The target was UPF0201 protein GKC02_04435, an archaeal protein, possibly represented here by a single domain. The site was a face of strands and its neighbouring loops, and the binder was a 120-residue nanobody. All structures and binding effects here were model predictions, not experimental findings.

Target sequence: MPQVTVRVSCFPTEDPEKVKQAILNIFPGSAFEKGETGYFAKTTSLERFKEVLRDLRILDTARTRLLKGREGNRTAFALNKQVAYVGKVSFVEERLALGSIDVVIDDVELGAVIDDIAPKTVDGEIP

Starting nanobody: EVQLVESGGGLVQPGGSLRLSCAASGFTLSSYIMAWFRQAPGKEREFVAESETPSYIIYGASVVGRFTMSRDDSKNTVYLQMNSLRAEDTAVYYCAARSKYSVSFRFKYWGQGTLVTVSS

Modelled complex:
Amino acid sequence: MPQVTVRVSCFPTEDPEKVKQAILNIFPGSAFEKGETGYFAKTTSLERFKEVLRDLRILDTARTRLLKGREGNRTAFALNKQVAYVGKVSFVEERLALGSIDVVIDDVELGAVIDDIAPKTVDGEIP
Amino acid sequence: EVQLVESGGGLVQPGGSLRLSCAASGFTLSSYIMAWFRQAPGKEREFVAESETPSYIIYGASVVGRFTMSRDDSKNTVYLQMNSLRAEDTAVYYCAARSKYSVSFRFKYWGQGTLVTVSS
Repeated sequence: MPQVTVRVSCFPTEDPEKVKQAILNIFPGSAFEKGETGYFAKTTSLERFKEVLRDLRILDTARTRLLKGREGNRTAFALNKQVAYVGKVSFVEERLALGSIDVVIDDVELGAVIDDIAPKTVDGEIP
Repeated sequence: EVQLVESGGGLVQPGGSLRLSCAASGFTLSSYIMAWFRQAPGKEREFVAESETPSYIIYGASVVGRFTMSRDDSKNTVYLQMNSLRAEDTAVYYCAARSKYSVSFRFKYWGQGTLVTVSS
């Protein structure tokens, strides 16, 4: 099963429950631990994440990001916190003032996991 | 010049313990996410652990509960304590680093590796 680990900053000016909700919107059922400057979350489910990518029709972008962050059986990427709070996904490539949702996925068969999350498309559709 | 040098590999029996070290030079650990990877012959490189800070460490599923990663930023050194070793832990172990401030999530710097053999 894939191991999904999430880190998110929570600055003093932010509502912790909203920050946690942003993660739960994309990775429901995540178990939280408090860190020094935010939260860590863990889950083994990618089902909601996959649904959101399909609903937004961004599978090509997601696949590119998953491959770009890949190192062996592990990949990493970042998501926009505000976009996640409204239940959507936007990949981040730069530092943001309020940080990002940093995601690590590892699996012994990561290639198959990436293909399941974000299969190649033809004309915007999964063949 | 950035260098990562692993040490501490060797032959150990199943159930045994071994501690790996990774000496870093050419950069300050506190600005980097440090990681351990391993690769067995004929297999894909496997994620073992990564550490953004001394208190934030992620472990791969195959080693969680048995391996402990630590870092000593004052000595510019990273450690991997390996307990309850199994035959499937046999691999070349690599230390790796990536900048906390880079937009790349791939590891840029790699050590030469240290061989760990777990055998009866």

Numbering runs sequentially along each chain and follows no antibody scheme.

Step 1 was Tyr56Asn + Phe105Tyr. In CDR2, Tyr56 had rested on target Arg7 and Phe40; in CDR3, Phe105 had covered target Ala76, Phe77 and Ala78, with a backbone hydrogen bond to Arg74. Binding was predicted to strengthen, and the variant became the current lead. Both positions kept their contacts, while Asn56 added a hydrogen bond and binder Glu50 a salt bridge to target Arg7. Better polar pairing there may have helped.

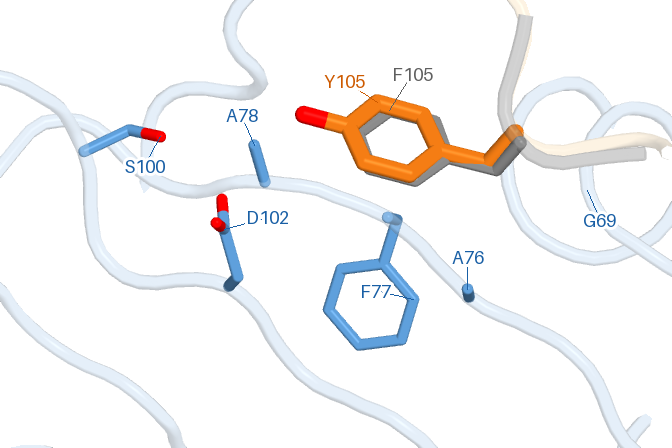
Phe105Tyr near target Ala76, Phe77 and Ala78, with the old side chain gray, the new one orange and target residues blue. Each close-up shows one of several predicted models, with close polar atoms joined by dashes; the text follows the consensus of the predictions, so the two can differ.

Step 2 was Ser55Phe + Tyr101Gln. Ser55 had hydrogen-bonded to target Glu36, and CDR3's Tyr101 had leaned on target Arg95. Computed affinity was about the same, so the current lead stood. Both replacements only grazed those partners, and Asn56 lost its hydrogen bond, but binder Thr53 bonded to target Glu36, perhaps compensating.

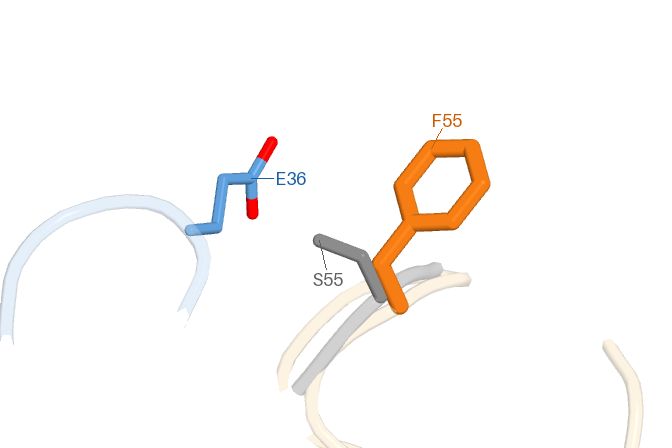
Ser55Phe beside target Glu36.

Step 3 was Glu50Trp + Phe107Gln. CDR2's Glu50 had formed salt bridges with target Arg7 and Arg74, and CDR3's Phe107 had lain against Arg74. The model rated this a far poorer binder, and it was dropped. No reliable pose emerged. Losing both the acid and the ring probably left target Arg74 poorly partnered.

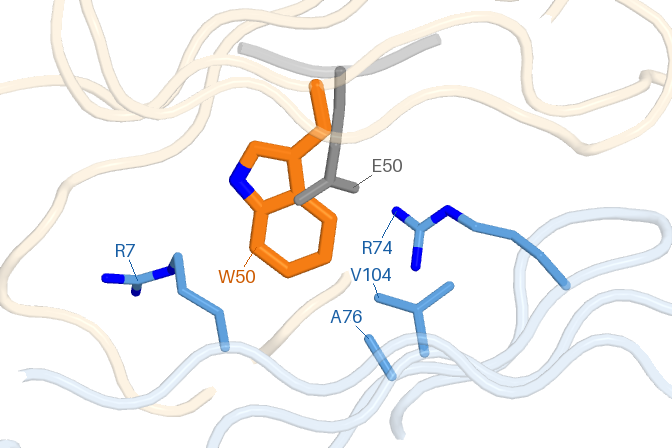
Glu50Trp with target Arg7 and Arg74.

Step 4, Glu50Val + Arg106Gln, replaced the same acid and a CDR3 arginine that had touched target Lys68 and Gly69, bonded to the Arg70 backbone and salt-bridged Glu71. In silico it looked like a large downgrade and was discarded. The complex could not be modelled with confidence, plausibly because neutral side chains could not replace either residue's salt bridges.

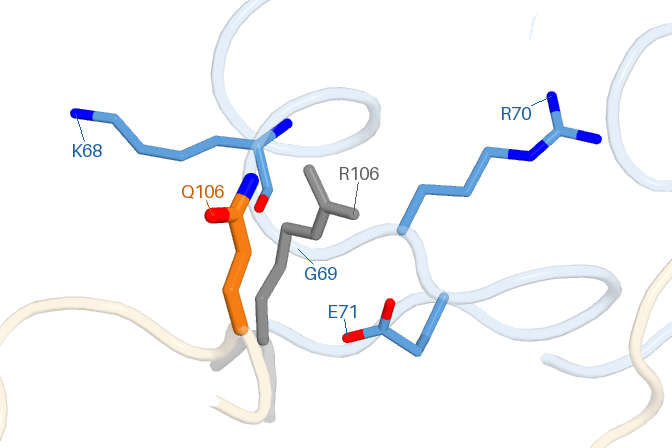
Arg106Gln, laid onto the earlier design's pose, near target Lys68, Arg70 and Glu71.

Step 5, Ser55Ala + Asn56Trp, changed the hydrogen-bond partners of target Glu36 and Arg7, respectively. The target was expected to be held about equally tightly, and the current lead remained. Ala55 touched target Glu36, and Trp56 spread over Arg7, Gly35 and Thr37 through Phe40. The broader packing may have offset the lost hydrogen bonds and Glu50's lost bridge to Arg7.

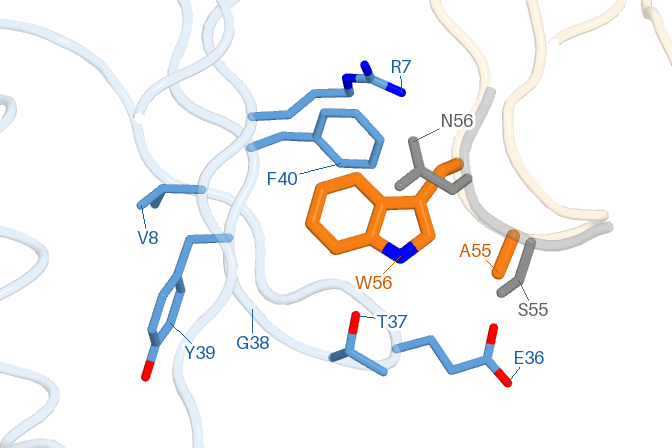
Asn56Trp + Ser55Ala with target Arg7, Glu36 and Phe40.

Step 6 was Glu52Arg + Arg98Trp. CDR2's Glu52 had salt-bridged target Arg7 near Asp102, while CDR3's Arg98 had sat near the like charges of target Arg7 and Arg74. Binding was predicted to weaken sharply, and neither substitution was kept. The pose was uncertain; charge reversal beside Arg7 or tryptophan's bulk could have been responsible.

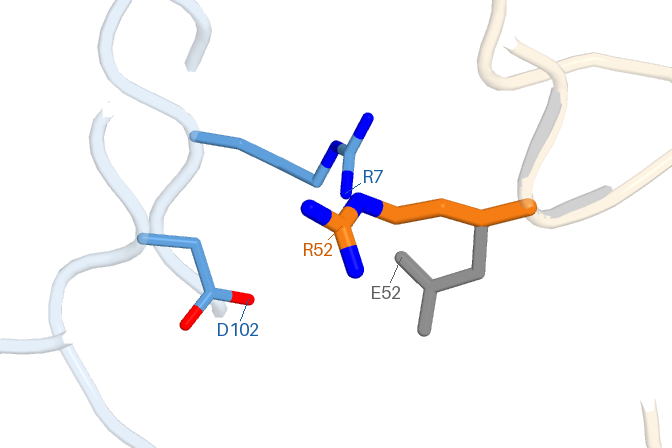
Glu52Arg, laid onto the earlier design's pose, near target Arg7 and Asp102.

Step 7 was Val103Pro + Tyr105Leu, both in CDR3. Val103 had touched target Glu93 and Glu94, and Tyr105 had covered Ala76 to Ala78 and bonded to Arg74. Computed affinity fell, so the current lead stayed. Pro103 retained only Glu94. Leu105 kept the packing but lost the backbone bond, and binder framework residues 44 to 46 lost contacts with target Asn73, suggesting a shifted fit.

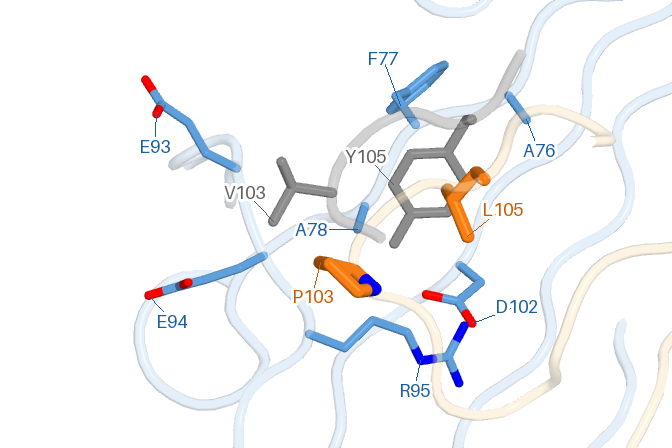
Tyr105Leu + Val103Pro near target Ala76, Phe77, Ala78 and Glu94.

Step 8 was Pro54Gly + Asn56Asp, both in CDR2. Pro54 had lacked a steady contact; Asn56 had bonded to target Arg7 and touched Phe40. The variant was modelled as a better binder and became the current lead. Gly54 also had no steady partner, while Asp56 kept the packing and bonded to target Glu36's backbone despite their like charges. Glycine's flexibility may have let the loop settle.

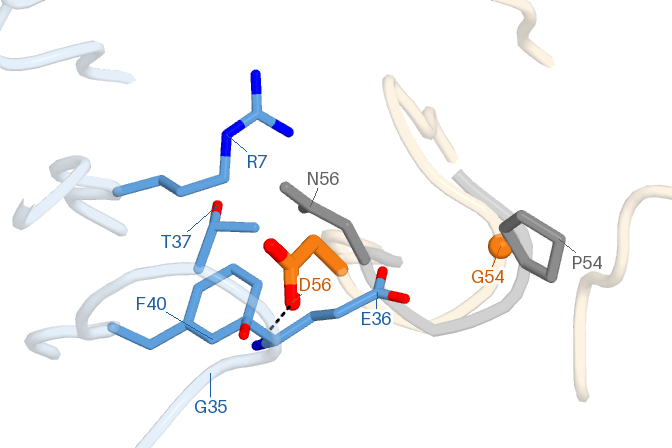
Asn56Asp + Pro54Gly with target Arg7, Glu36 and Phe40.

Step 9 was Ser55Arg + Tyr105Lys. Ser55 had bonded to target Glu36, and Tyr105 had lain across Ala76 to Ala78. In silico this looked like an upgrade, and it was carried forward. Arg55 lay against target Arg7 and salt-bridged Asp102. Lys105 kept the backbone bond to target Arg74 but packed only on Ala76. The new charge pair probably outweighed the reduced packing, though neither substitution was tested alone.

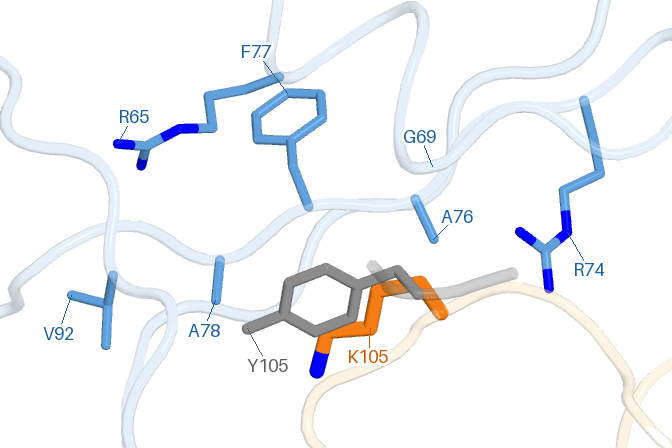
Tyr105Lys near target Arg74, Ala76, Phe77 and Ala78.

Step 10 was Gly54Arg + Asp56Thr. Gly54 had brushed target Glu36 and Thr37; Asp56 had made a backbone hydrogen bond with target Arg7 and touched Phe40 near Glu33. A much weaker hold was expected, and the pair was set aside. Arg54 found no steady partner, and Thr56 only packed on Arg7 and Phe40. Binder Arg55 lost its contacts with target Arg7 and Asp102, suggesting that CDR2 had rearranged.

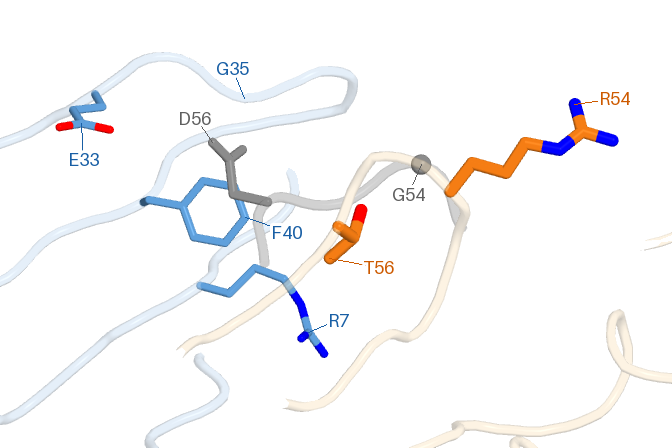
Asp56Thr + Gly54Arg with target Arg7, Glu33 and Phe40.

Step 11 was Ser31Asn + Asp56Asn. CDR1's Ser31 had made no steady contact, and Asp56 had sat near the like charge of target Glu33. Binding was predicted to strengthen, making this the current lead. Asn31 stayed off the interface. Asn56 kept its predecessor's contacts and hydrogen-bonded to Glu33, so the amide probably turned repulsion into attraction. Binder Arg55 also gained a bond to target Ser9.

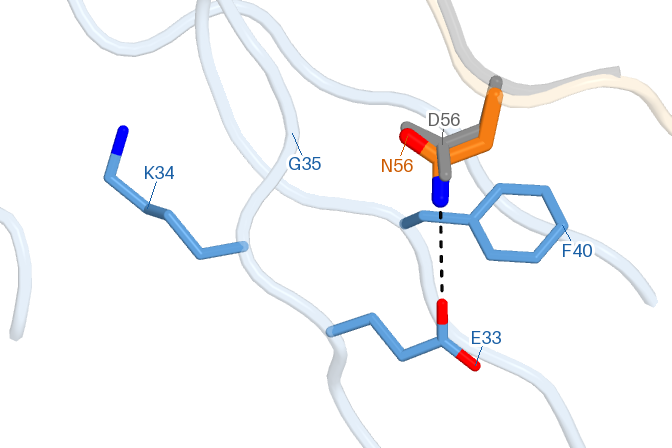
Asp56Asn beside target Glu33 and Phe40.

Step 12 was Glu50Tyr + Tyr101Lys. Glu50 had bridged target Arg7 and Arg74, and Tyr101 had rested on target Arg95. Computed affinity dropped steeply, and the variant was abandoned. No dependable pose was found. Losing the acid was the likely common cause with steps 3 and 4, although lysine might also have repelled Arg95.

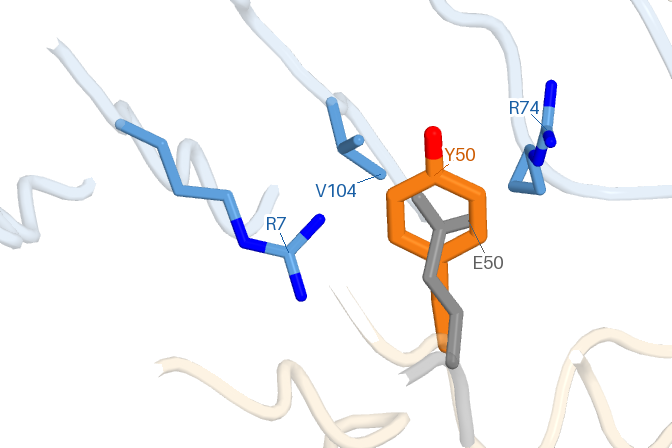
Glu50Tyr, laid onto the earlier design's pose, near target Arg7 and Arg74.

Step 13 was Ile57Leu + Arg98Lys. CDR2's Ile57 had skimmed target Arg7 and Phe40, and Arg98 had sat near target Arg74. The model rated it a poorer binder, leaving the current lead in place. Leu57 grazed target Phe40 and Lys42, and Lys98 had no steady contact. Glu50 lost a backbone bond with target Arg7, but the contacts offered no clear explanation.

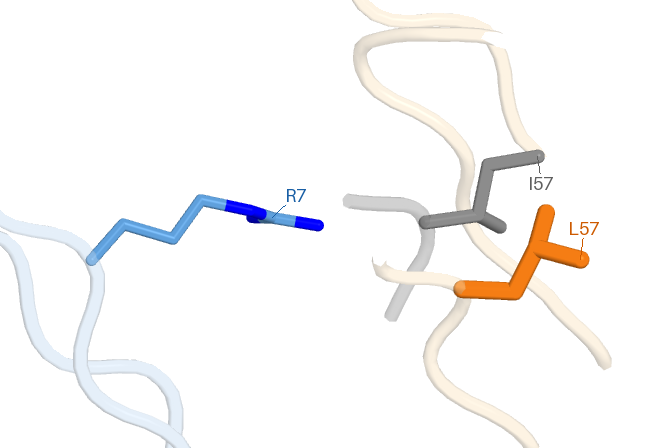
Ile57Leu near target Arg7.

Step 14 was Glu52Asn + Asn56Phe. Glu52 had only brushed target Arg7, while Asn56 had bonded to Arg7 and Glu33. In silico it looked like a large downgrade and was not kept. Asn52 made only glancing contacts, and Phe56 packed on target Thr5 and Phe40 without either bond. Lost polar pairing seemed likelier than bulk alone, since tryptophan had been tolerated in an earlier background.

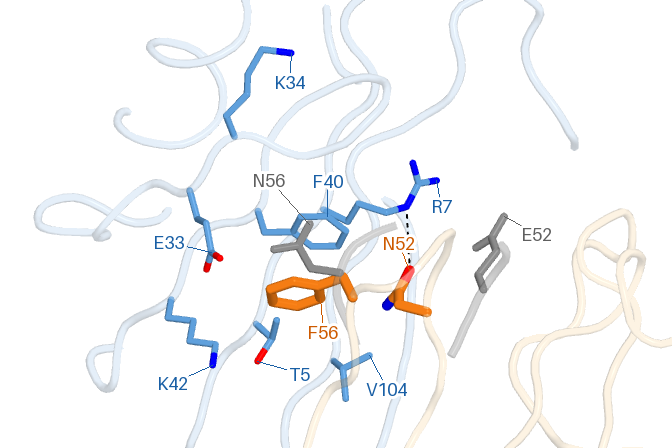
Asn56Phe + Glu52Asn near target Thr5, Arg7, Glu33 and Phe40.

Step 15 was Arg55Gly + Lys105Phe. Arg55 had engaged target Arg7, Ser9 and Asp102, and Lys105 had touched target Ala76 and bonded to Arg74. The target was expected to be held far more weakly, so the current lead stood. Gly55 had no steady contact, and Glu50 lost its bonds with Arg7. Phe105 kept the backbone bond and covered Ala76 to Ala78, which pointed to the missing arginine as the likelier cause.

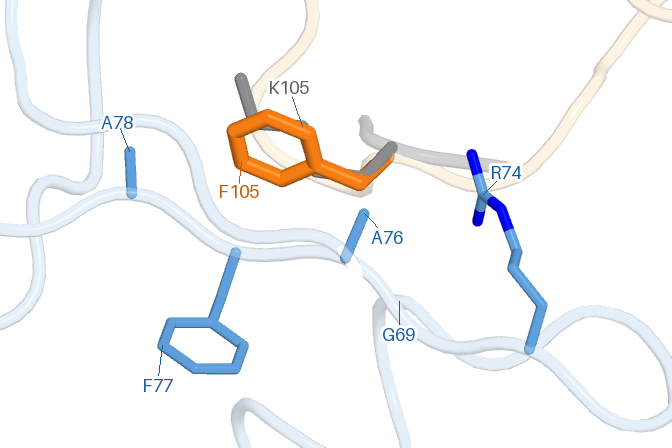
Lys105Phe near target Arg74, Ala76, Phe77 and Ala78.

The best design came from step 11 and carried Ser31Asn + Pro54Gly + Ser55Arg + Tyr56Asn + Phe105Lys. It was predicted to bind far better than the start, with a confidently modelled interface.

Final nanobody: EVQLVESGGGLVQPGGSLRLSCAASGFTLSNYIMAWFRQAPGKEREFVAESETGRNIIYGASVVGRFTMSRDDSKNTVYLQMNSLRAEDTAVYYCAARSKYSVSKRFKYWGQGTLVTVSS

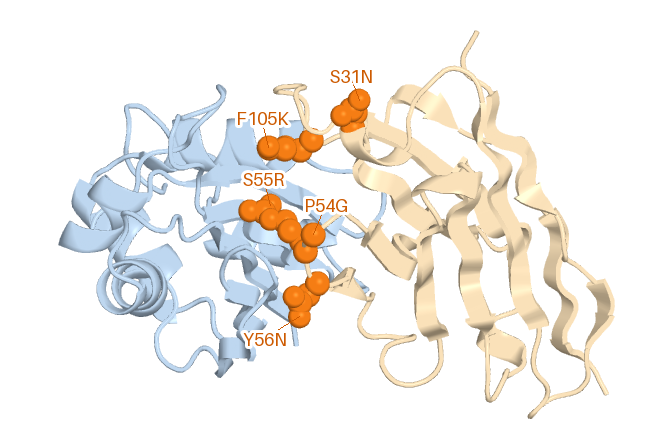
The final complex, with the target pale blue, the binder pale orange and side chains that differ from the start as orange spheres.

The predictions favored polar complementarity, although every substitution was tested in a pair. They favored an acid at binder position 50 for target Arg7 and Arg74, arginine at 55 for target Asp102 and Ser9, and a small amide at 56 for target Glu33, alongside glycine at 54. Binder Arg106 and Phe107, with framework residues 44 to 47, held target Arg70 to Arg74. Position 105 did not need a ring, and every lead kept its backbone bond to target Arg74. The changes to avoid were those accompanying the large predicted losses, chiefly replacing Glu50 or Glu52, displacing Arg55, or removing the hydrogen bonds at 56 without compensation.